Our target was a cupin domain protein from flowering plants, annotated as containing an (S)-ureidoglycine aminohydrolase domain. The sequence may cover just one domain of it.

Target: MAPKGPSRHGAPFAVNRWGCPPSKFPWTYSAKETCYLLKGKVKVYPEGSADEYVEIKAGDFVVFPKGMSCTWDVSETVDKHYNFE

The site was mostly beta strand with a little loop, mixing aromatic, proline and charged residues. The binder was an antibody Fv.

Starting design: VH: DVQLQESGPSLVKPSQTLSLTCSVTGDSISSGLWSWIRKFPGNRLEYMGYVAYGANAHYNPSLKSRISITRDTSKNQYYLDLNSVTTEDTATYYCANKFGTYWGQGTLVTVSA VL: DIVLTQSPATLSVTPGNSVSLSCRASQSVSNLLHWYQQKSHESPRLLIKYATTLESGIPSRFRGRGRGTRFRLSINSVETEDFGMYFCQQGYSFPYTFGGGTKLEIK

Co-folded model of the target and the binder:
């Protein structure tokens, strides 16, 4: 749970949330990350793979290993939950 | 609404580290991607890099290992450190979100002995 | 790095006339090409995103066209507030790059 100021809670079930509009950018996973895509569509290209990708769309659950580098190619605005391990 | 403001020294000596702060109000830097961009004399713009969650910081290779972009979400600030500056680093430095919808006012940094 | 070449470097125009500015990319950037205006002593202002999409609050006299390697920014009936620098920027391949700019000045 995420605490706040003197009482360090936001909502009781606060989650990490992140999103972006259509765009293309490098990304690195410094920790193992679980990702649940609420909205959008993205192709994730692992570094060293010229034309191979995993496509992630709304409703998908994906786990990214620690140390992975990639490029995110967002074609529809994404909105996701994420957690680290 | 969202506002960004640069702060830091306007004069830095060669070989020192240029350090700037971007203060963000109206949005949380925990979300999104937060950039530094500079404009040299003569109107040339250079995208320096950006920072995001998960220790994601991605830098223009032209800056080699001289650049560091970091953030402090508790202060809603992010930072530029540029090491070993020369007079060629004299520029106006802007903070901006990656998508270019919000920019700070810019701060001129002169590198001079 | 992807080089963006803007032309002309300077464009002199009488207010009320229309102009067109060019941006050419050294390789395809798909539609990830954005246009900025920068007036003296101001920060850059996003005008057009994704080659053709007008940013909120930007007058409809601005229009973007193109895809791939060739892009244009048109200003229909230039107004006095439009004078300044115009830059294209690609968001396709990191590091992102800007064109050298076109200065729009009063004739």
């Amino acid at each position: 749970m995420a605490p706040k100021g003197p009482s360090r809670h936001g909502a009781p079930f606060a989650v990490n949330r992140w999103g972006c509009p259509p765009s293309k950018f490098p990304w690195t996973y410094s920790a193992k990350e679980t990702c649940y895509l609420l909205k959008g569509k993205v192709k994730v290209y692992p570094e060293g793979s010229a034309d191979e990708y995993v496509e992630i769309k709304a409703g998908d659950f994906v786990v990214f290993p620690k140390g992975m580098s990639c490029t995110w190619d967002v074609s529809e605005t994404v909105d996701k939950h994420y957690n680290f391990e | 609404d969202v506002q960004l403001q640069e702060s830091g020294p306007s004069l830095v000596k060669p070989s020192q580290t240029l350090s700037l702060t971007c203060s963000v109000t109206g949005d949380s830097i925990s979300s999104g991607l937060w950039s530094w961009i500079r404009k040299f004399p003569g109107n040339r713009l250079e995208y320096m890099g950006y920072v995001a969650y998960g220790a994601n910081a991605h830098y223009n290779p032209s800056l080699k290992s001289r650049i560091s972009i970091t953030r402090d979400t508790s202060k809603n600030q992010y930072y530029l450190d540029l090491n070993s500056v020369t007079t060629e680093d004299t520029a106006t430095y802007y903070c901006a979100n990656k998508f270019g919808t919000y920019w700070g006012q810019g701060t001129l940094v002169t590198v001079s002995a | 790095d992807i080089v963006l070449t803007q032309s002309p470097a300077t464009l002199s125009v009488t207010p009320g006339n229309s102009v067109s500015l060019s941006c050419r990319a050294s390789q395809s950037v798909s539609n990830l090409l954005h246009w900025y205006q920068q007036k003296s002593h101001e920060s850059p202002r996003l005008l057009i995103k994704y080659a053709t999409t007008l940013e909120s609050g930007i007058p409809s006299r601005f229009r973007g066209r193109g895809r791939g390697t060739r892009f244009r920014l048109s200003i229909n009936s230039v107004e006095t507030e439009d004078f300044g620098m115009y830059f294209c920027q690609q968001g396709y391949s990191f590091p992102y790059t800007f064109g050298g700019g076109t200065k729009l000045e009063i004739k």

Numbering runs sequentially along each chain. Antibody residues are marked heavy or light, and all others belong to the target. Every structure and change in binding here was predicted, not measured.

## Trial 1: heavy G54Y, light Y50H and Y96E

Heavy Gly54 hydrogen-bonded through its backbone to target Ser30, while light Tyr50 and light Tyr96 bonded to the backbones of Pro22 and Lys24, respectively. Together, these mutations made predicted binding far weaker. No reliable pose emerged, so the cause was unclear, and the starting design remained the current lead.

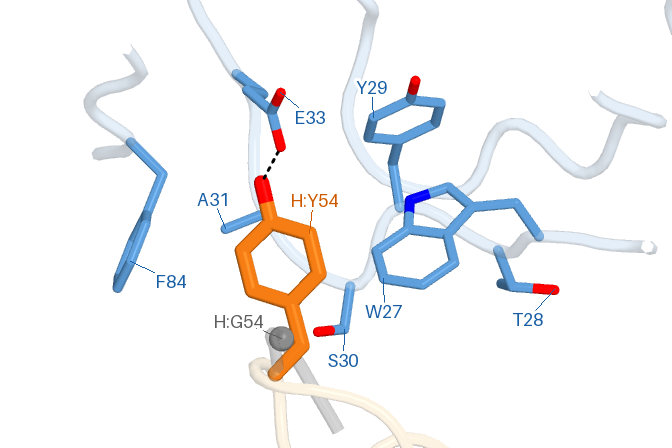
Heavy G54Y near target Trp27, Ser30 and Glu33, with the old residue gray, the new one orange and the target blue. Here and below, any dashes link polar atoms that lie close in one sampled model; some don't hold up in repeat predictions, and the text doesn't count them.

## Trial 2: heavy A57T, light L32Y and Y92D

Heavy Ala57 had no consistent contact, light Leu32 grazed Lys24, and light Tyr92 rested against that lysine. With these mutations, what we got was an improvement in predicted binding, and all three were carried forward.

Light Asp92 formed a salt bridge with Lys24. Light Tyr32 lay against Lys24 and Asp73, hydrogen-bonding to the latter, while heavy Thr57 still had no partner. Elsewhere, gains included a backbone bond between heavy Gly32 and Gly19. Complementing the lysine's charge and flanking it with a ring probably helped, though no mutation was tested alone.

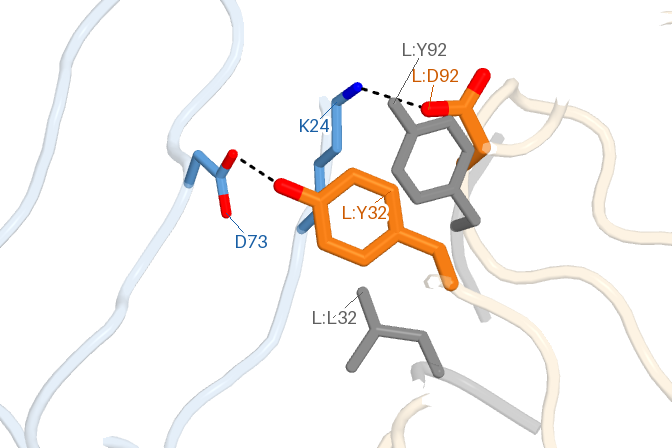
Light L32Y and Y92D beside target Lys24 and Asp73.

## Trial 3: heavy Y53I and K98L, light Y96E

Heavy Tyr53 sat among Trp18, Trp27, Tyr82 and Phe84, hydrogen-bonding to Glu33 and Lys80. Heavy Lys98 bonded to Ser23 and, like light Tyr96, to the Lys24 backbone. This variant was predicted to lose much of the current lead's affinity. It could not be placed reliably, perhaps because so many hydrogen-bonding groups changed at once.

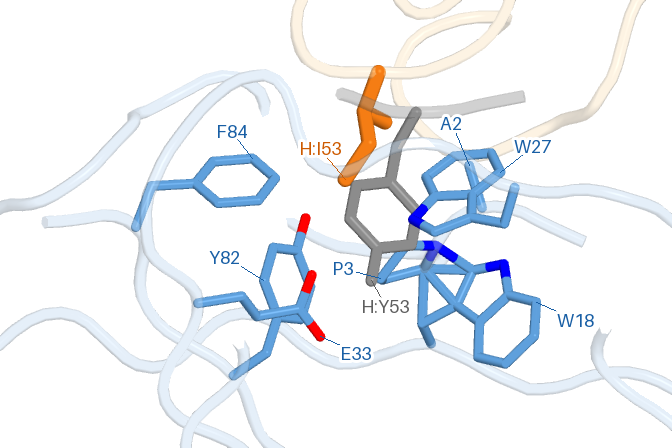
Heavy Y53I with target Trp18, Trp27, Glu33, Tyr82 and Phe84.

## Trial 4: heavy S30Q, S31F and F99K

Heavy Ser30 brushed Arg17 and Trp18, heavy Ser31 touched Trp18 and bonded to the Gly19 backbone, and heavy Phe99 covered Cys20, Pro21 and Ser23. The variant's modelled engagement with the target faded sharply, and its pose was uncertain. Crowding near Trp18, or a charge on a largely nonpolar patch, may have contributed.

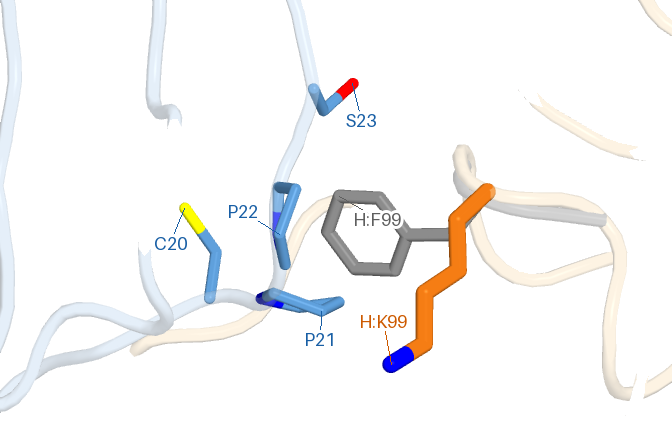
Heavy F99K, overlaid on the current lead's pose, beside target Cys20 through Ser23.

## Trial 5: heavy G32A and A55S, light Y96R

The backbone of heavy Gly32 bonded to Trp18 and Gly19, heavy Ala55 skimmed target Ser30, and light Tyr96 held the Lys24 backbone. The mutations made computed binding much weaker, with no dependable pose. Arginine may have repelled Lys24, or the alanine's methyl may have disturbed the close backbone pairing.

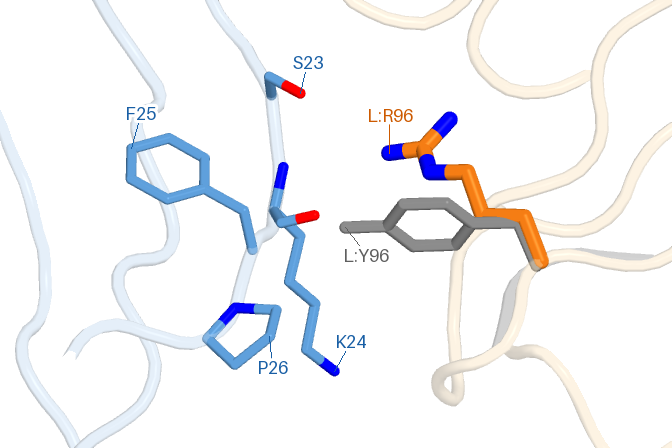
Light Y96R, overlaid on the current lead's pose, near target Ser23 through Pro26.

## Trial 6: light Y32D, Y50F and Y96I

Light Tyr32 contacted Lys24 and Asp73, light Tyr50 lay on Pro22 and bonded to the Ser23 backbone, and light Tyr96 bonded to the Lys24 backbone. Introducing these mutations brought a steep decline in predicted binding. The pose was unresolved, but losing three hydroxyls and putting an acid near Asp73 were plausible costs.

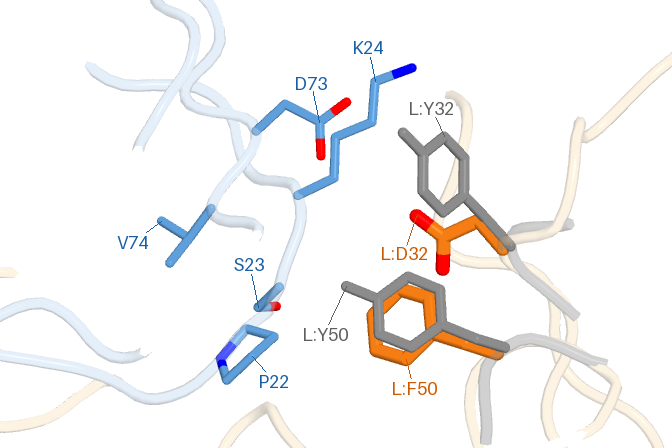
Light Y50F and Y32D, overlaid on the current lead's pose, near target Pro22, Lys24 and Asp73.

## Trial 7: heavy N56L and F99V, light Y32D

Heavy Asn56 touched Trp27 and bonded to the Thr28 backbone, heavy Phe99 covered the Pro21 patch, and light Tyr32 spanned Lys24 and Asp73. The variant was expected to lose a great deal of affinity. It docked differently, with heavy Leu56 against Val54, Val62, Phe64 and Met68, and the other two new residues without lasting contacts. The new hydrophobic patch apparently could not replace the original interactions.

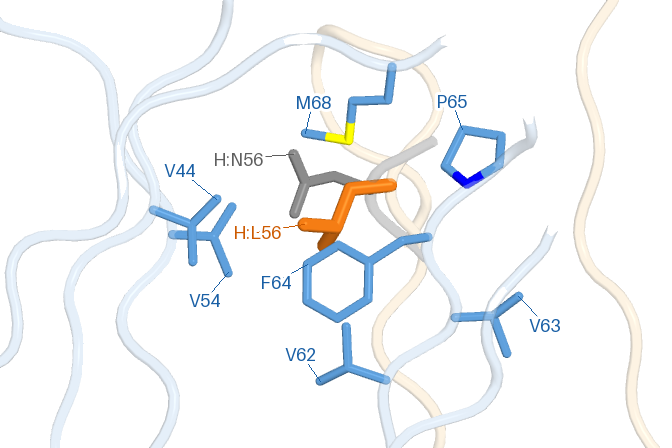
Heavy N56L near target Val54, Val62, Phe64 and Met68, with the earlier binder overlaid on the variant's pose.

## Trial 8: heavy Y53S, light Y32N and D92N

Heavy Tyr53 filled its aromatic pocket, light Tyr32 met Lys24 and Asp73, and light Asp92 paired with Lys24. This variant's predicted engagement fell far below the current lead's.

Heavy Ser53 reached only Trp18, light Asn32 hardly met Lys24, and light Asn92 traded the salt bridge for a hydrogen bond. Lost packing and lost charge pairing could both have mattered.

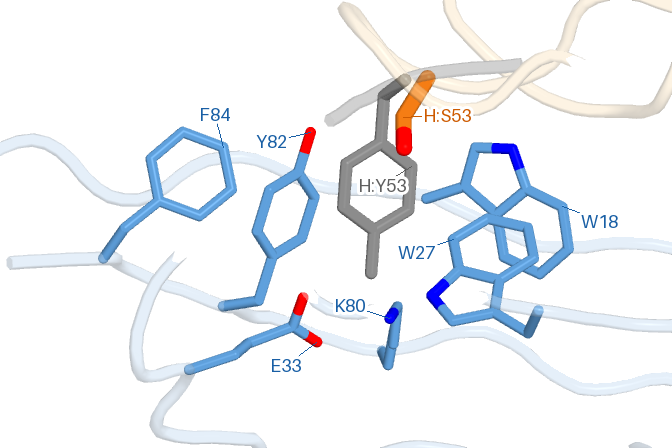
Heavy Y53S among target Trp18, Trp27, Glu33, Lys80, Tyr82 and Phe84.

## Trial 9: heavy L33M

Heavy Leu33 nestled against Trp18, Cys20 and Phe25. L33M made predicted binding far weaker. Methionine reached Trp27 but left Cys20, and heavy Ser31 and heavy Gly32 lost their bonds to Gly19. The longer side chain probably nudged its own loop off the target strand.

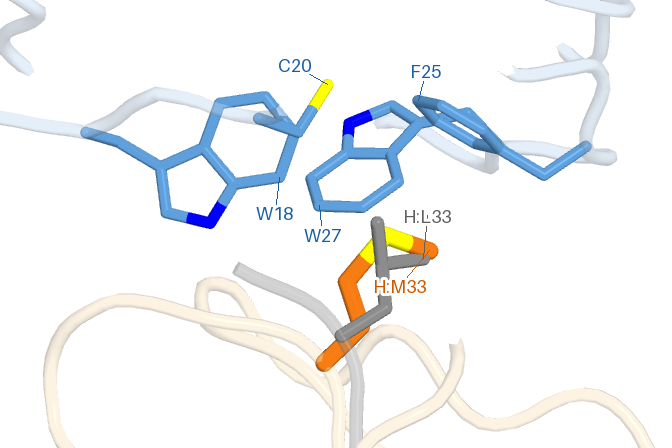
Heavy L33M with target Trp18, Cys20, Phe25 and Trp27.

## Trial 10: heavy N56S

Heavy Asn56 leaned on Trp27 and bonded to the Thr28 backbone. With N56S, what we got was a large decline in computed binding. No trustworthy pose was available to explain it, though serine may be too short for both contacts.

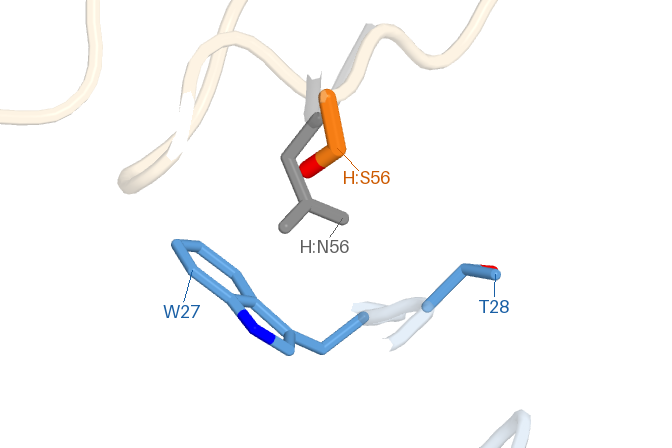
Heavy N56S, overlaid on the current lead's pose, beside target Trp27 and Thr28.

## Trial 11: light G91E

Light Gly91 only just reached Lys24. The G91E variant was predicted to gain affinity, and it became the current lead. Glutamate fitted against Ser23 and Lys24, hydrogen-bonding to the serine and the lysine's backbone. It likely filled unused space with useful polar contacts; no salt bridge from it was seen.

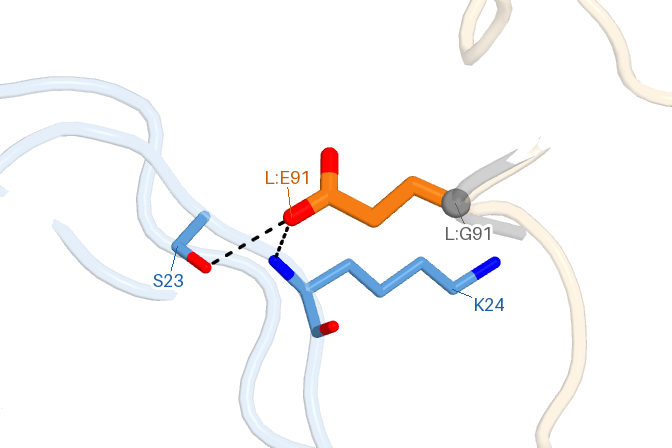
Light G91E beside target Ser23 and Lys24.

## Trial 12: heavy L33F

Heavy Leu33 still touched Trp18, Cys20 and Phe25. The L33F variant's modelled engagement faded badly. Phenylalanine kept those partners and added Trp27, yet the bonds from heavy Ser31 to Gly19, and from heavy Gly32 to Trp18 and Gly19, disappeared. As with methionine, extra reach seemed to cost the neighbouring hydrogen bonds.

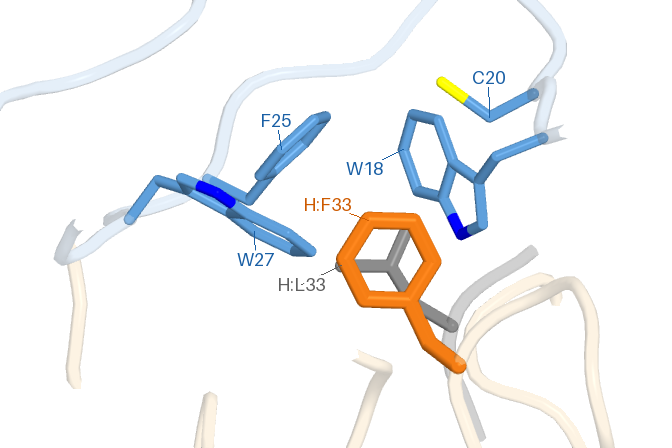
Heavy L33F with target Trp18, Cys20, Phe25 and Trp27.

## Trial 13: heavy N56S

Heavy Asn56, still contacting Trp27 and Thr28, was now replaced with light Glu91 present. N56S again made predicted binding much weaker and left the pose uncertain. The added light-chain contacts apparently could not compensate.

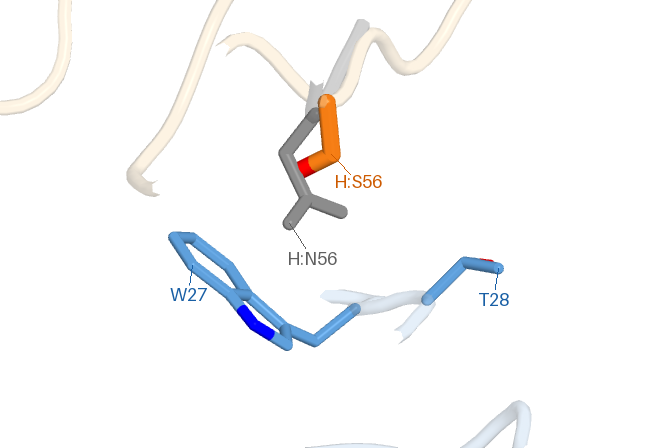
Heavy N56S, overlaid on the current lead's pose, near target Trp27 and Thr28.

## Trial 14: heavy Y53D

Heavy Tyr53 combined aromatic packing with bonds to Glu33 and Lys80. Introducing Y53D gave a severe decline in predicted binding. Aspartate made only a hydrogen bond to Tyr82, and heavy Gly54 let go of target Ser30. This suggested that the pocket needed a large ring with a polar tip, consistent with the isoleucine and serine variants.

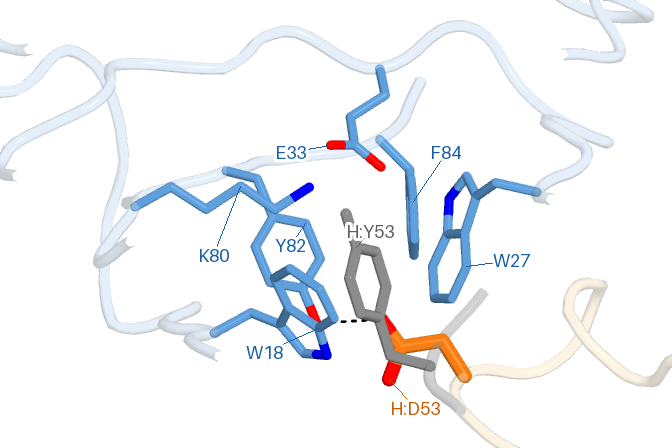
Heavy Y53D among target Trp18, Trp27, Glu33, Lys80, Tyr82 and Phe84.

## Trial 15: heavy S31N

Heavy Ser31 touched Trp18 and bonded to the Gly19 backbone. The S31N variant was predicted to lose affinity by a wide margin. Asparagine found no stable contact, the pose shifted, and heavy Lys98 and light Glu91 lost contacts with Lys24. Like phenylalanine earlier, it may have been too large.

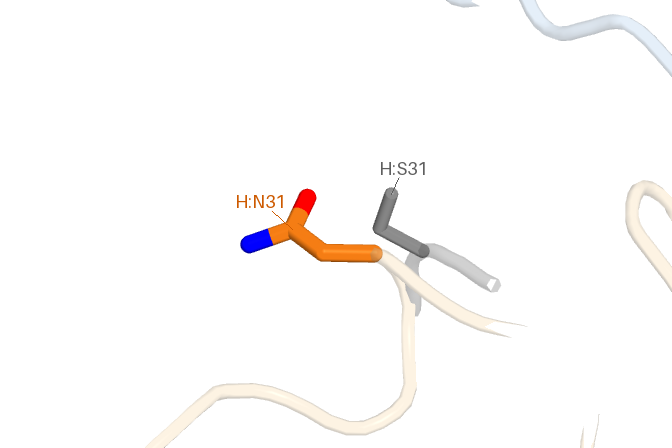
Heavy S31N, with the earlier binder overlaid on the variant's pose.

## What the target asked of a binder

The best design came from trial 11, carrying heavy A57T and light L32Y, G91E and Y92D. Its predicted binding was far better than the starting design's, with a confidently modelled interface.

Final design: VH: DVQLQESGPSLVKPSQTLSLTCSVTGDSISSGLWSWIRKFPGNRLEYMGYVAYGANTHYNPSLKSRISITRDTSKNQYYLDLNSVTTEDTATYYCANKFGTYWGQGTLVTVSA VL: DIVLTQSPATLSVTPGNSVSLSCRASQSVSNYLHWYQQKSHESPRLLIKYATTLESGIPSRFRGRGRGTRFRLSINSVETEDFGMYFCQQEDSFPYTFGGGTKLEIK

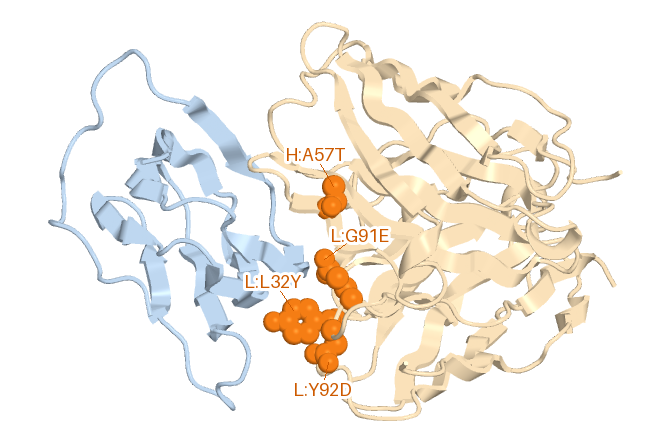
The final complex, with the target pale blue, the binder pale orange and the mutated side chains as orange spheres.

On the heavy chain, the predictions favored tyrosine at 53 for the aromatic pocket and asparagine at 56 against Trp27 and Thr28. Beside Trp18 and Gly19, they favored a small serine at heavy 31 and leucine at heavy 33, flanking the backbone bonds of heavy Gly32. Heavy Tyr50, heavy His58 and light Phe94 surrounded Pro26 but were never varied.

Around Ser23 and Lys24, they favored acids at light 91 and 92 and tyrosine at light 32, although only light Glu91 was tested alone. Light Tyr50, light Tyr96, heavy Lys98 and heavy Phe99 looked worth keeping, on the evidence of combined mutations only.

The predictions argued against shrinking heavy 53 or 56 and against lengthening heavy 31 or 33. Extra hydrophobic contact seemed a poor trade whenever it cost hydrogen bonds to this target's backbone.